The binder covers a surface of a KTSC domain-containing protein from Lactobacillales that combines a helical stretch, neighbouring strands and a loop near the C-terminus. The binder is a nanobody, numbered sequentially rather than by an antibody scheme. All structures and binding outcomes here are predictions, with no affinity measurements behind them.

Target: MIYYFHDGIMDKVEYDPSSLDMVITFASGSKIKLLYVLTDTFYQLTNSPNPYDYFETIILEDPRIGRG

Starting nanobody: QVQLQESGGGLVQAGGSLRLSCAASGRTDLIVSTGWFRQAPGKEREFVAAINWFSLSTKYVDSVKGRFTISRDNSKNTVYLEMNSLKPEDTAVYYCGAAVSPVREDFTESDVDYWGQGTQVTVSS

Predicted starting complex, target first:
């Protein structure tokens, strides 16, 4: 699953619901791989009115989400 | 899990310039922000500048605004502090610190999870 952002900070997110792997690419060119991401988290991120804030305050602070 | 190595310190005349580097190795995928701190003799370590690795948002202490620039080379896992118009009061040991959790407000020592060893900057009159 691929979603393209238009907020000037985030570029895209790629999510595989079978592996629960998520890769976020930022407009800066930085990437982060996230592990054990539930499909609901993908929808919350992509539907967020401020996706970068959701990433920073929810995803990065979730102890169940791994970093790869 | 994260190692930081500062470099670029030295002796410089007032009005001169230096560029500090903070090279990260190990689990650099954990880093959210990098900051520079400095400690002058007999003083507490103080915040200088910070950069977020994802948004590239920057913050500076007022005394260095317009003189110092923090930047990141995303290909090298290295953060730089470009120091211009140096003054004797900038003399200190400069430390880089990495935060693996988001910093929403001021970047403080309590936010730092991994520290470098420090590099001496001396500005003579």
């Amino acid at each position: 699953m691929i979603y393209y952002f238009h907020d000037g900070i985030m570029d895209k997110v790629e999510y595989d619901p079978s592996s629960l792997d998520m890769v976020i690419t930022f407009a800066s060119g930085s990437k982060i791989k996230l592990l054990y991401v539930l499909t609901d988290t993908f929808y919350q991120l992509t539907n967020s009115p401020n996706p970068y804030d959701y990433f920073e305050t929810i995803i990065l602070e979730d102890p169940r989400i791994g970093r790869g | 899990q994260v190692q930081l190595q500062e470099s670029g310190g030295g002796l410089v005349q007032a009005g001169g310039s230096l560029r500090l580097s903070c090279a990260a190795s190990g689990r650099t995928d954990l880093i959210v922000s990098t900051g520079w701190f400095r400690q002058a003799p007999g003083k507490e370590r103080e915040f200088v500048a910070a950069i977020n690795w994802f948004s590239l948002s920057t913050k500076y202490v007022d005394s260095v605004k317009g003189r110092f620039t923090i930047s990141r080379d995303n290909s090298k896992n290295t953060v730089y502090l470009e120091m211009n118009s140096l003054k004797p009061e900038d003399t200190a040991v400069y430390y880089c610190g990495a935060a693996v959790s988001p910093v929403r407000e001021d970047f403080t020592e309590s936010d730092v999870d991994y520290w470098g060893q420090g590099t001496q900057v001396t500005v003579s009159s």

At the outset, the binder's CDR2 lies against target F26, S28, S30, I32 and Y52. CDR3 meets the target's helical E56, L60 and E61, and both CDR1 and CDR3 reach its R67. Each mutant is made from and compared with the reference, the best design up to that point.

## Mutant 1: F54H

F54H reduces predicted binding. In the reference, this CDR2 phenylalanine packs against target F26, I32, Y52 and F55, and its backbone hydrogen-bonds to S28. The mutant cannot be placed reliably on the target. Histidine's smaller, more polar ring probably suits this hydrophobic patch less well.

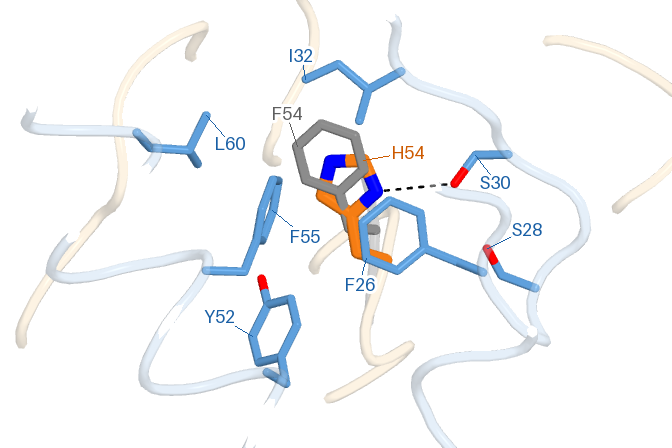
F54H beside target F26, I32, Y52 and F55, with the old side chain gray, the new one orange and target residues blue. In every panel, a dashed line is a polar contact in that particular model; a bond that most other predictions lack is treated as absent in the text.

## Mutant 2: D29S and S101R

Together, D29S and S101R improve predicted binding. In CDR1, D29 only grazes target R67 and G68, whereas serine hydrogen-bonds to the G68 backbone. CDR3 position 101 makes no lasting contact before or after, but nearby R104 gains a salt bridge to target E61, while F54 loses its backbone bond. Added positive charge may suit the acidic helix, though neither substitution is tested alone. This mutant becomes the reference.

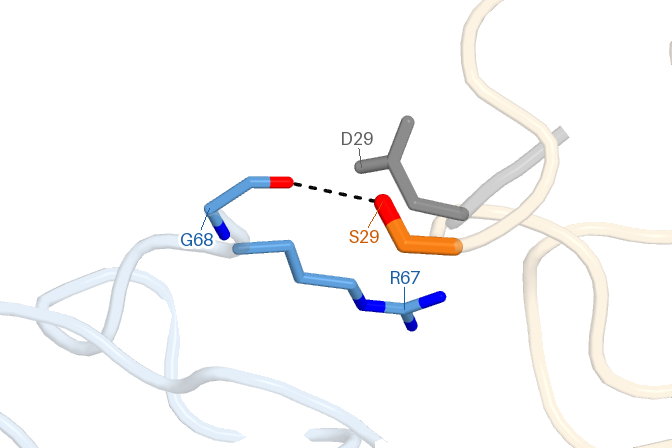
D29S with target R67 and G68.

## Mutant 3: L30Y and F54L

Predicted binding is greatly reduced by L30Y with F54L. Tyrosine in CDR1 keeps the packing and backbone bond to target R67, and leucine touches the same hydrophobic residues as F54. New backbone bonds form, including from position 54 to target S28, but binder R27, S29 and V32 lose their earlier contacts with R67, G68 and L60, respectively. CDR1 may be displaced, though either substitution could be responsible.

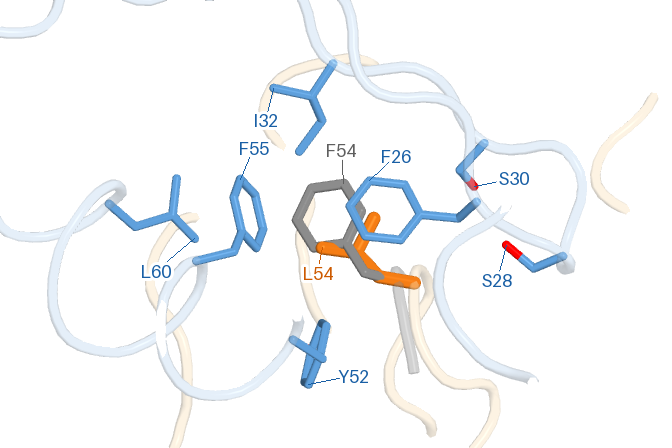
F54L among target F26, I32, Y52 and F55.

## Mutant 4: L30E and L56V

The pair L30E and L56V reduces predicted binding. Glutamate keeps the backbone bond to target R67 but loses leucine's packing, and forms no salt bridge despite its opposite charge. In CDR2, the shorter valine hardly reaches target S28, against which L56 rests. Binder R27 and R104 also lose their bonds to R67 and E61. Poorer packing at either site could contribute.

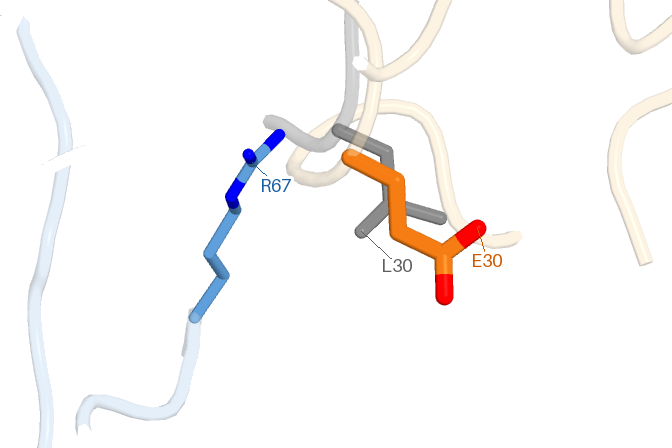
L30E next to target R67.

## Mutant 5: V100I

With V100I, predicted binding is essentially unchanged. This CDR3 residue hydrogen-bonds to target R67 through its backbone, which isoleucine does equally well. The extra carbon finds no new contact, and the reference keeps valine.

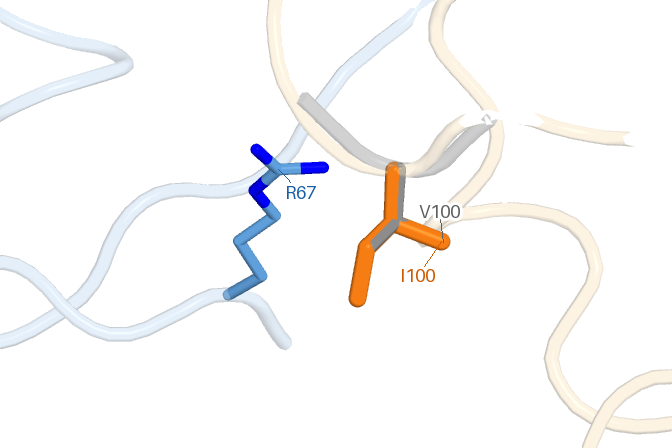
V100I next to target R67.

## Mutant 6: S55I

S55I greatly improves predicted binding. Both serine and isoleucine at this CDR2 position lie against target Y52, but isoleucine offers the ring a larger nonpolar surface, a plausible source of the gain. Neighbouring F54 recovers its backbone bond to target S28, while P102 loses contact with E61. The substitution is carried forward.

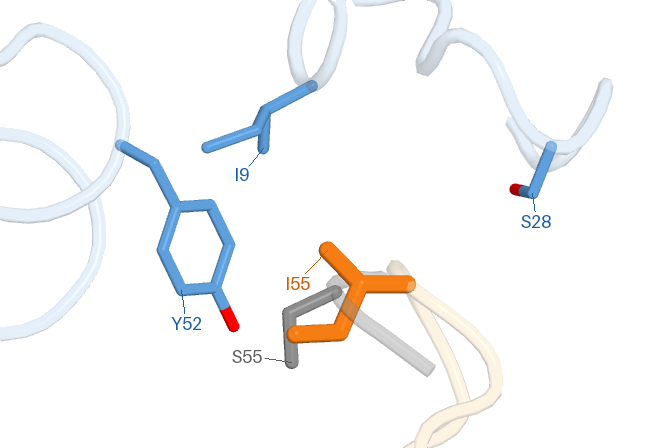
S55I with target I9, S28 and Y52.

## Mutant 7: F54M

Predicted binding is reduced in F54M. Methionine keeps the packing against target F26 and F55 and the backbone bond to S28, but no longer reaches I32. Binder L30 packs against R67 in this model, without making up the difference. A flexible hydrophobic chain apparently fills the site less well than a flat phenyl ring.

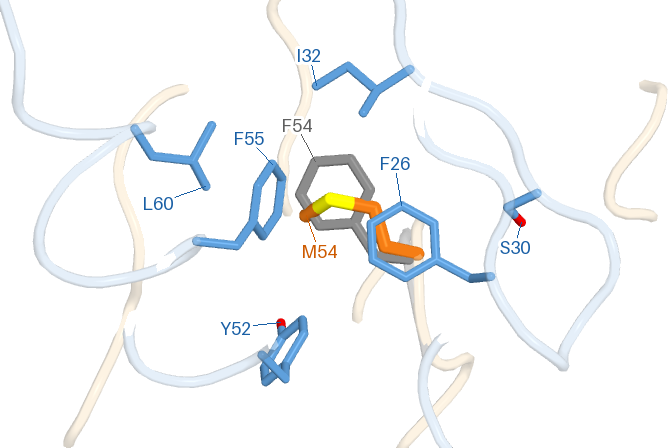
F54M among target F26, I32 and F55.

## Mutant 8: I55T and P102Y

Combining I55T with P102Y leaves predicted binding greatly reduced. Threonine still touches target Y52, but is smaller and more polar than isoleucine. In CDR3, proline packs against target E56 and L60, whereas tyrosine retains only E56. Both changes plausibly give up hydrophobic contact, and their shares cannot be separated.

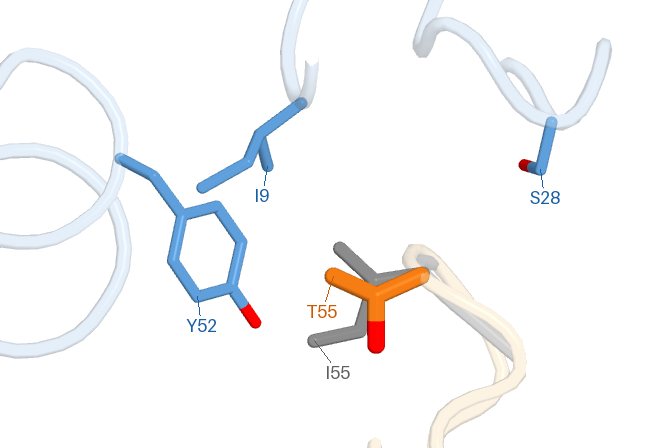
I55T with target I9, S28 and Y52.

## Mutant 9: P102R

P102R leaves predicted binding about the same. Arginine gives up proline's contact with target L60, but packs against E56 and T57 and forms a salt bridge with E56. Meanwhile, binder F54 picks up L60. The gains and losses appear to balance, and proline stays in the reference.

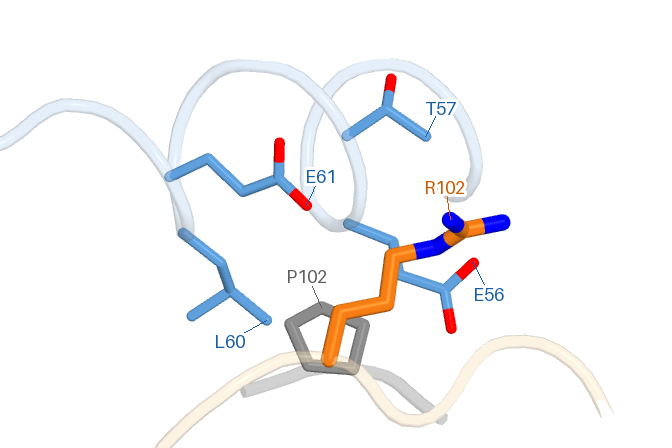
P102R beside target E56, T57, L60 and E61.

## Mutant 10: F54S

F54S greatly reduces predicted binding. The reference's ring contacts target F26, I32 and F55, whereas the mutant has no dependable binding pose. A small, polar serine presumably leaves that patch unfilled, in keeping with the losses for histidine and methionine.

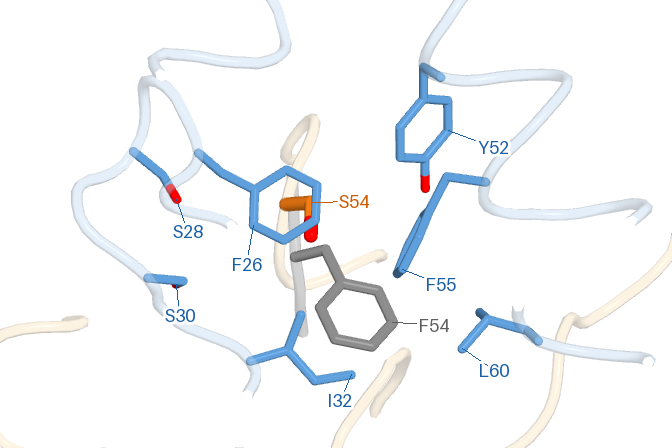
F54S with target F26, I32 and F55.

## Mutant 11: R104K

Predicted binding is effectively unchanged by R104K. The CDR3 arginine forms a salt bridge with target E61, while lysine makes no persistent contact. Binder R101 takes over the bridge, which may explain why the loss costs so little. The reference retains R104.

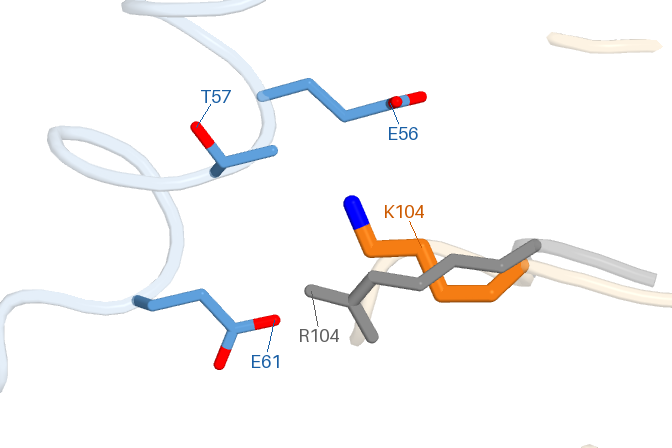
R104K near target E56, T57 and E61.

## Mutant 12: R104Y and D111S

R104Y with D111S gives improved predicted binding. In place of arginine's salt bridge, tyrosine packs against target E56 and T57 and hydrogen-bonds to E61 and the E56 backbone. Binder P102 also regains E61. Position 111, also in CDR3, has no stable target contact in either form. The contacts point to tyrosine, whose ring and hydroxyl suit a polar helix face, but removing the aspartate's charge may also help. Both substitutions enter the reference.

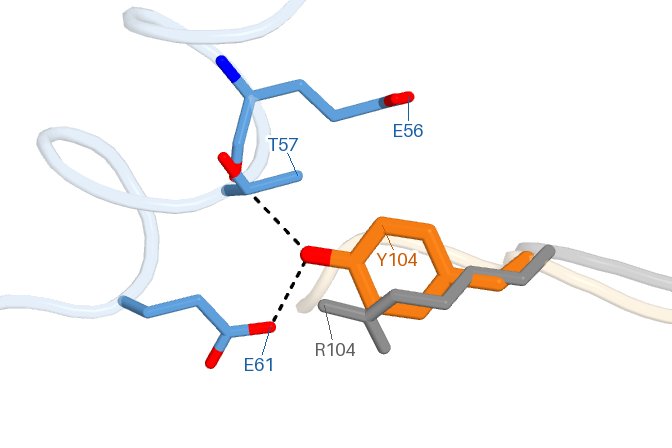
R104Y beside target E56, T57 and E61.

## Mutant 13: N52Q and Y104G

Predicted binding is sharply reduced when N52Q accompanies Y104G. In the reference, CDR2 N52 hydrogen-bonds to target Y52, and Y104 lies along the helix. The mutant yields no trustworthy pose. Glutamine may be too long for the original bond, and glycine removes the tyrosine side chain entirely, so either could be the cause.

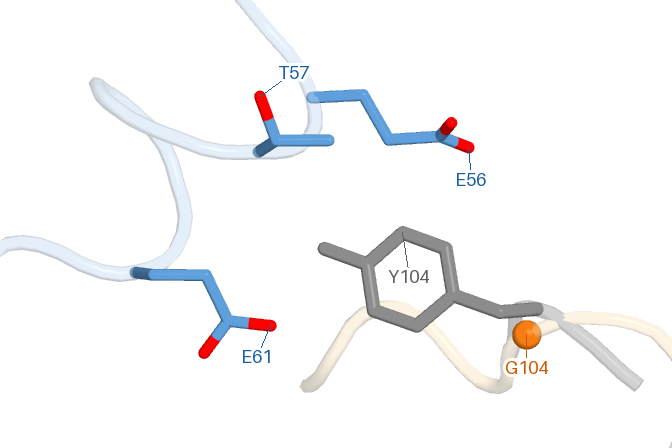
Y104G near target E56, T57 and E61, with the mutant laid onto the reference pose.

## Mutant 14: L30F and I55W

L30F and I55W together greatly reduce predicted binding. L30 normally makes a backbone bond to target R67 and I55 rests on Y52, but this mutant's placement is too uncertain to assign contacts. Both replacements are bulky aromatics, so crowding at one or both sites is a possible explanation.

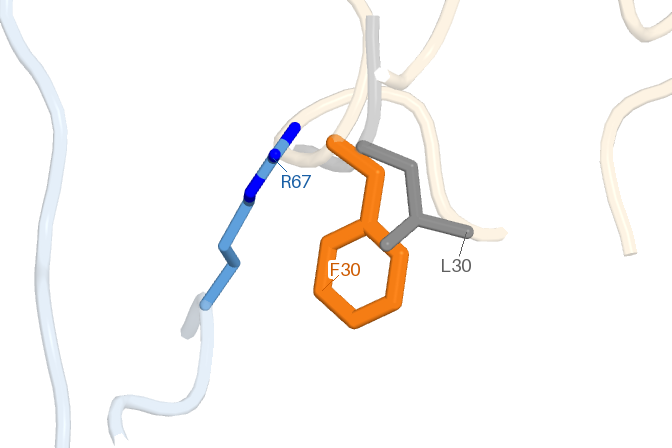
L30F near target R67, with the mutant laid onto the reference pose.

## Mutant 15: R101Y and Y104S

For R101Y with Y104S, predicted binding is greatly reduced. R101 forms a salt bridge with target E61 in the reference, whereas tyrosine merely brushes L60, E61 and R67. Serine at 104 keeps none of the tyrosine's packing or hydrogen bonds, and binder P102 loses E61 too. The combined effect is probably a looser hold on the helix.

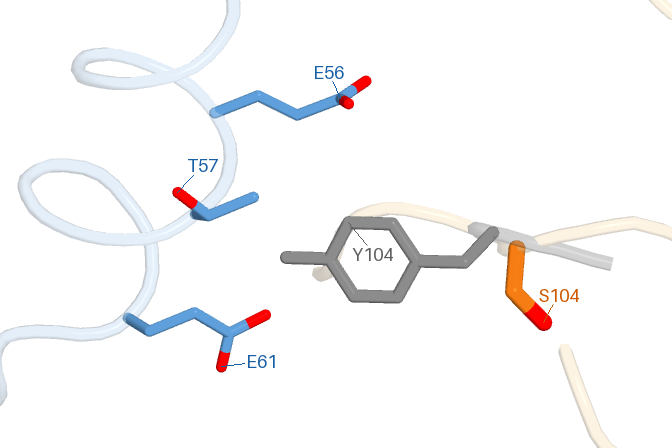
Y104S near target E56, T57 and E61.

## Mutant 16: F54H and Y104L

The combination of F54H and Y104L greatly reduces predicted binding. Histidine here keeps phenylalanine's contacts and adds a hydrogen bond to target S30, while leucine at 104 fails to engage the helix. Binder S29 loses its packing against R67, and W53 its backbone bond to S30. Since F54H is also unfavourable alone, the loss cannot be assigned solely to Y104L.

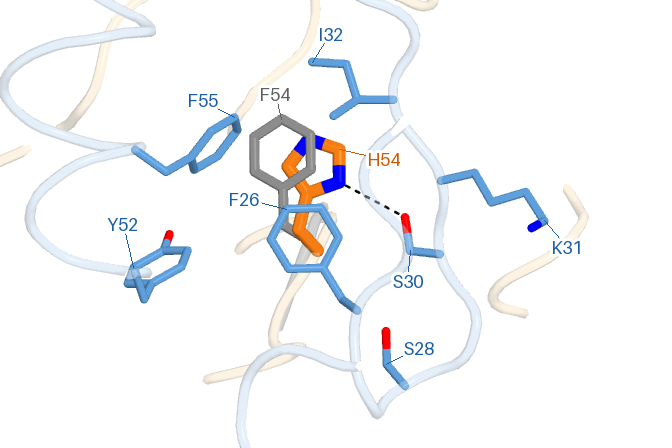
F54H among target F26, S28, S30, I32 and F55.

## Final design

The best design is mutant 12, carrying D29S, S55I, S101R, R104Y and D111S. Its predicted binding is greatly improved over the start, and its interface is modelled with confidence.

Final nanobody: QVQLQESGGGLVQAGGSLRLSCAASGRTSLIVSTGWFRQAPGKEREFVAAINWFILSTKYVDSVKGRFTISRDNSKNTVYLEMNSLKPEDTAVYYCGAAVRPVYEDFTESSVDYWGQGTQVTVSS

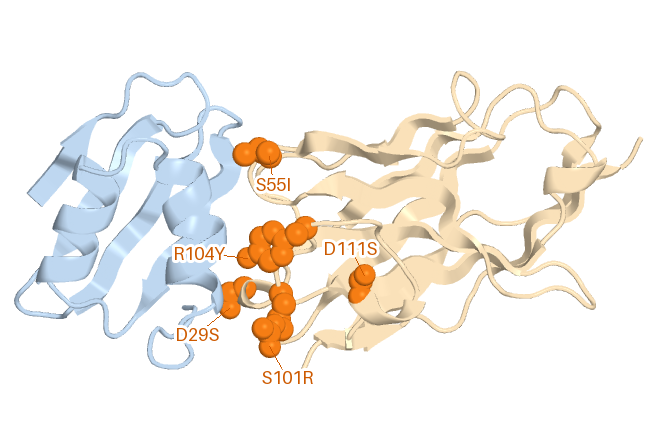
The final complex, with the target pale blue, the binder pale orange and side chains that differ from the start as orange spheres.

## What the target wants

The predictions favor a hydrophobic core in CDR2: phenylalanine at 54 against target F26, I32 and F55, and isoleucine at 55 against Y52. These have the clearest support from single substitutions. Around them, binder N52 hydrogen-bonds to target Y52, while W53 and framework residues R72 and N74 bond to S28 or S30.

Along the acidic helix, the predictions favor tyrosine at 104 for packing and hydrogen bonding, with arginine at 101 to pair with E61, although both arrive with a second substitution. Position 102 accepts proline or arginine. Target R67 is held largely by bonds involving backbone atoms, through binder R27, L30 and V100, with S29 alongside; position 100 accepts valine or isoleucine.

The clearest thing to avoid is replacing F54 with a polar or flexible side chain. On the weaker evidence of paired substitutions, the predictions also disfavor aromatics or glutamate at 30, threonine or tryptophan at 55, and glycine, serine or leucine at 104.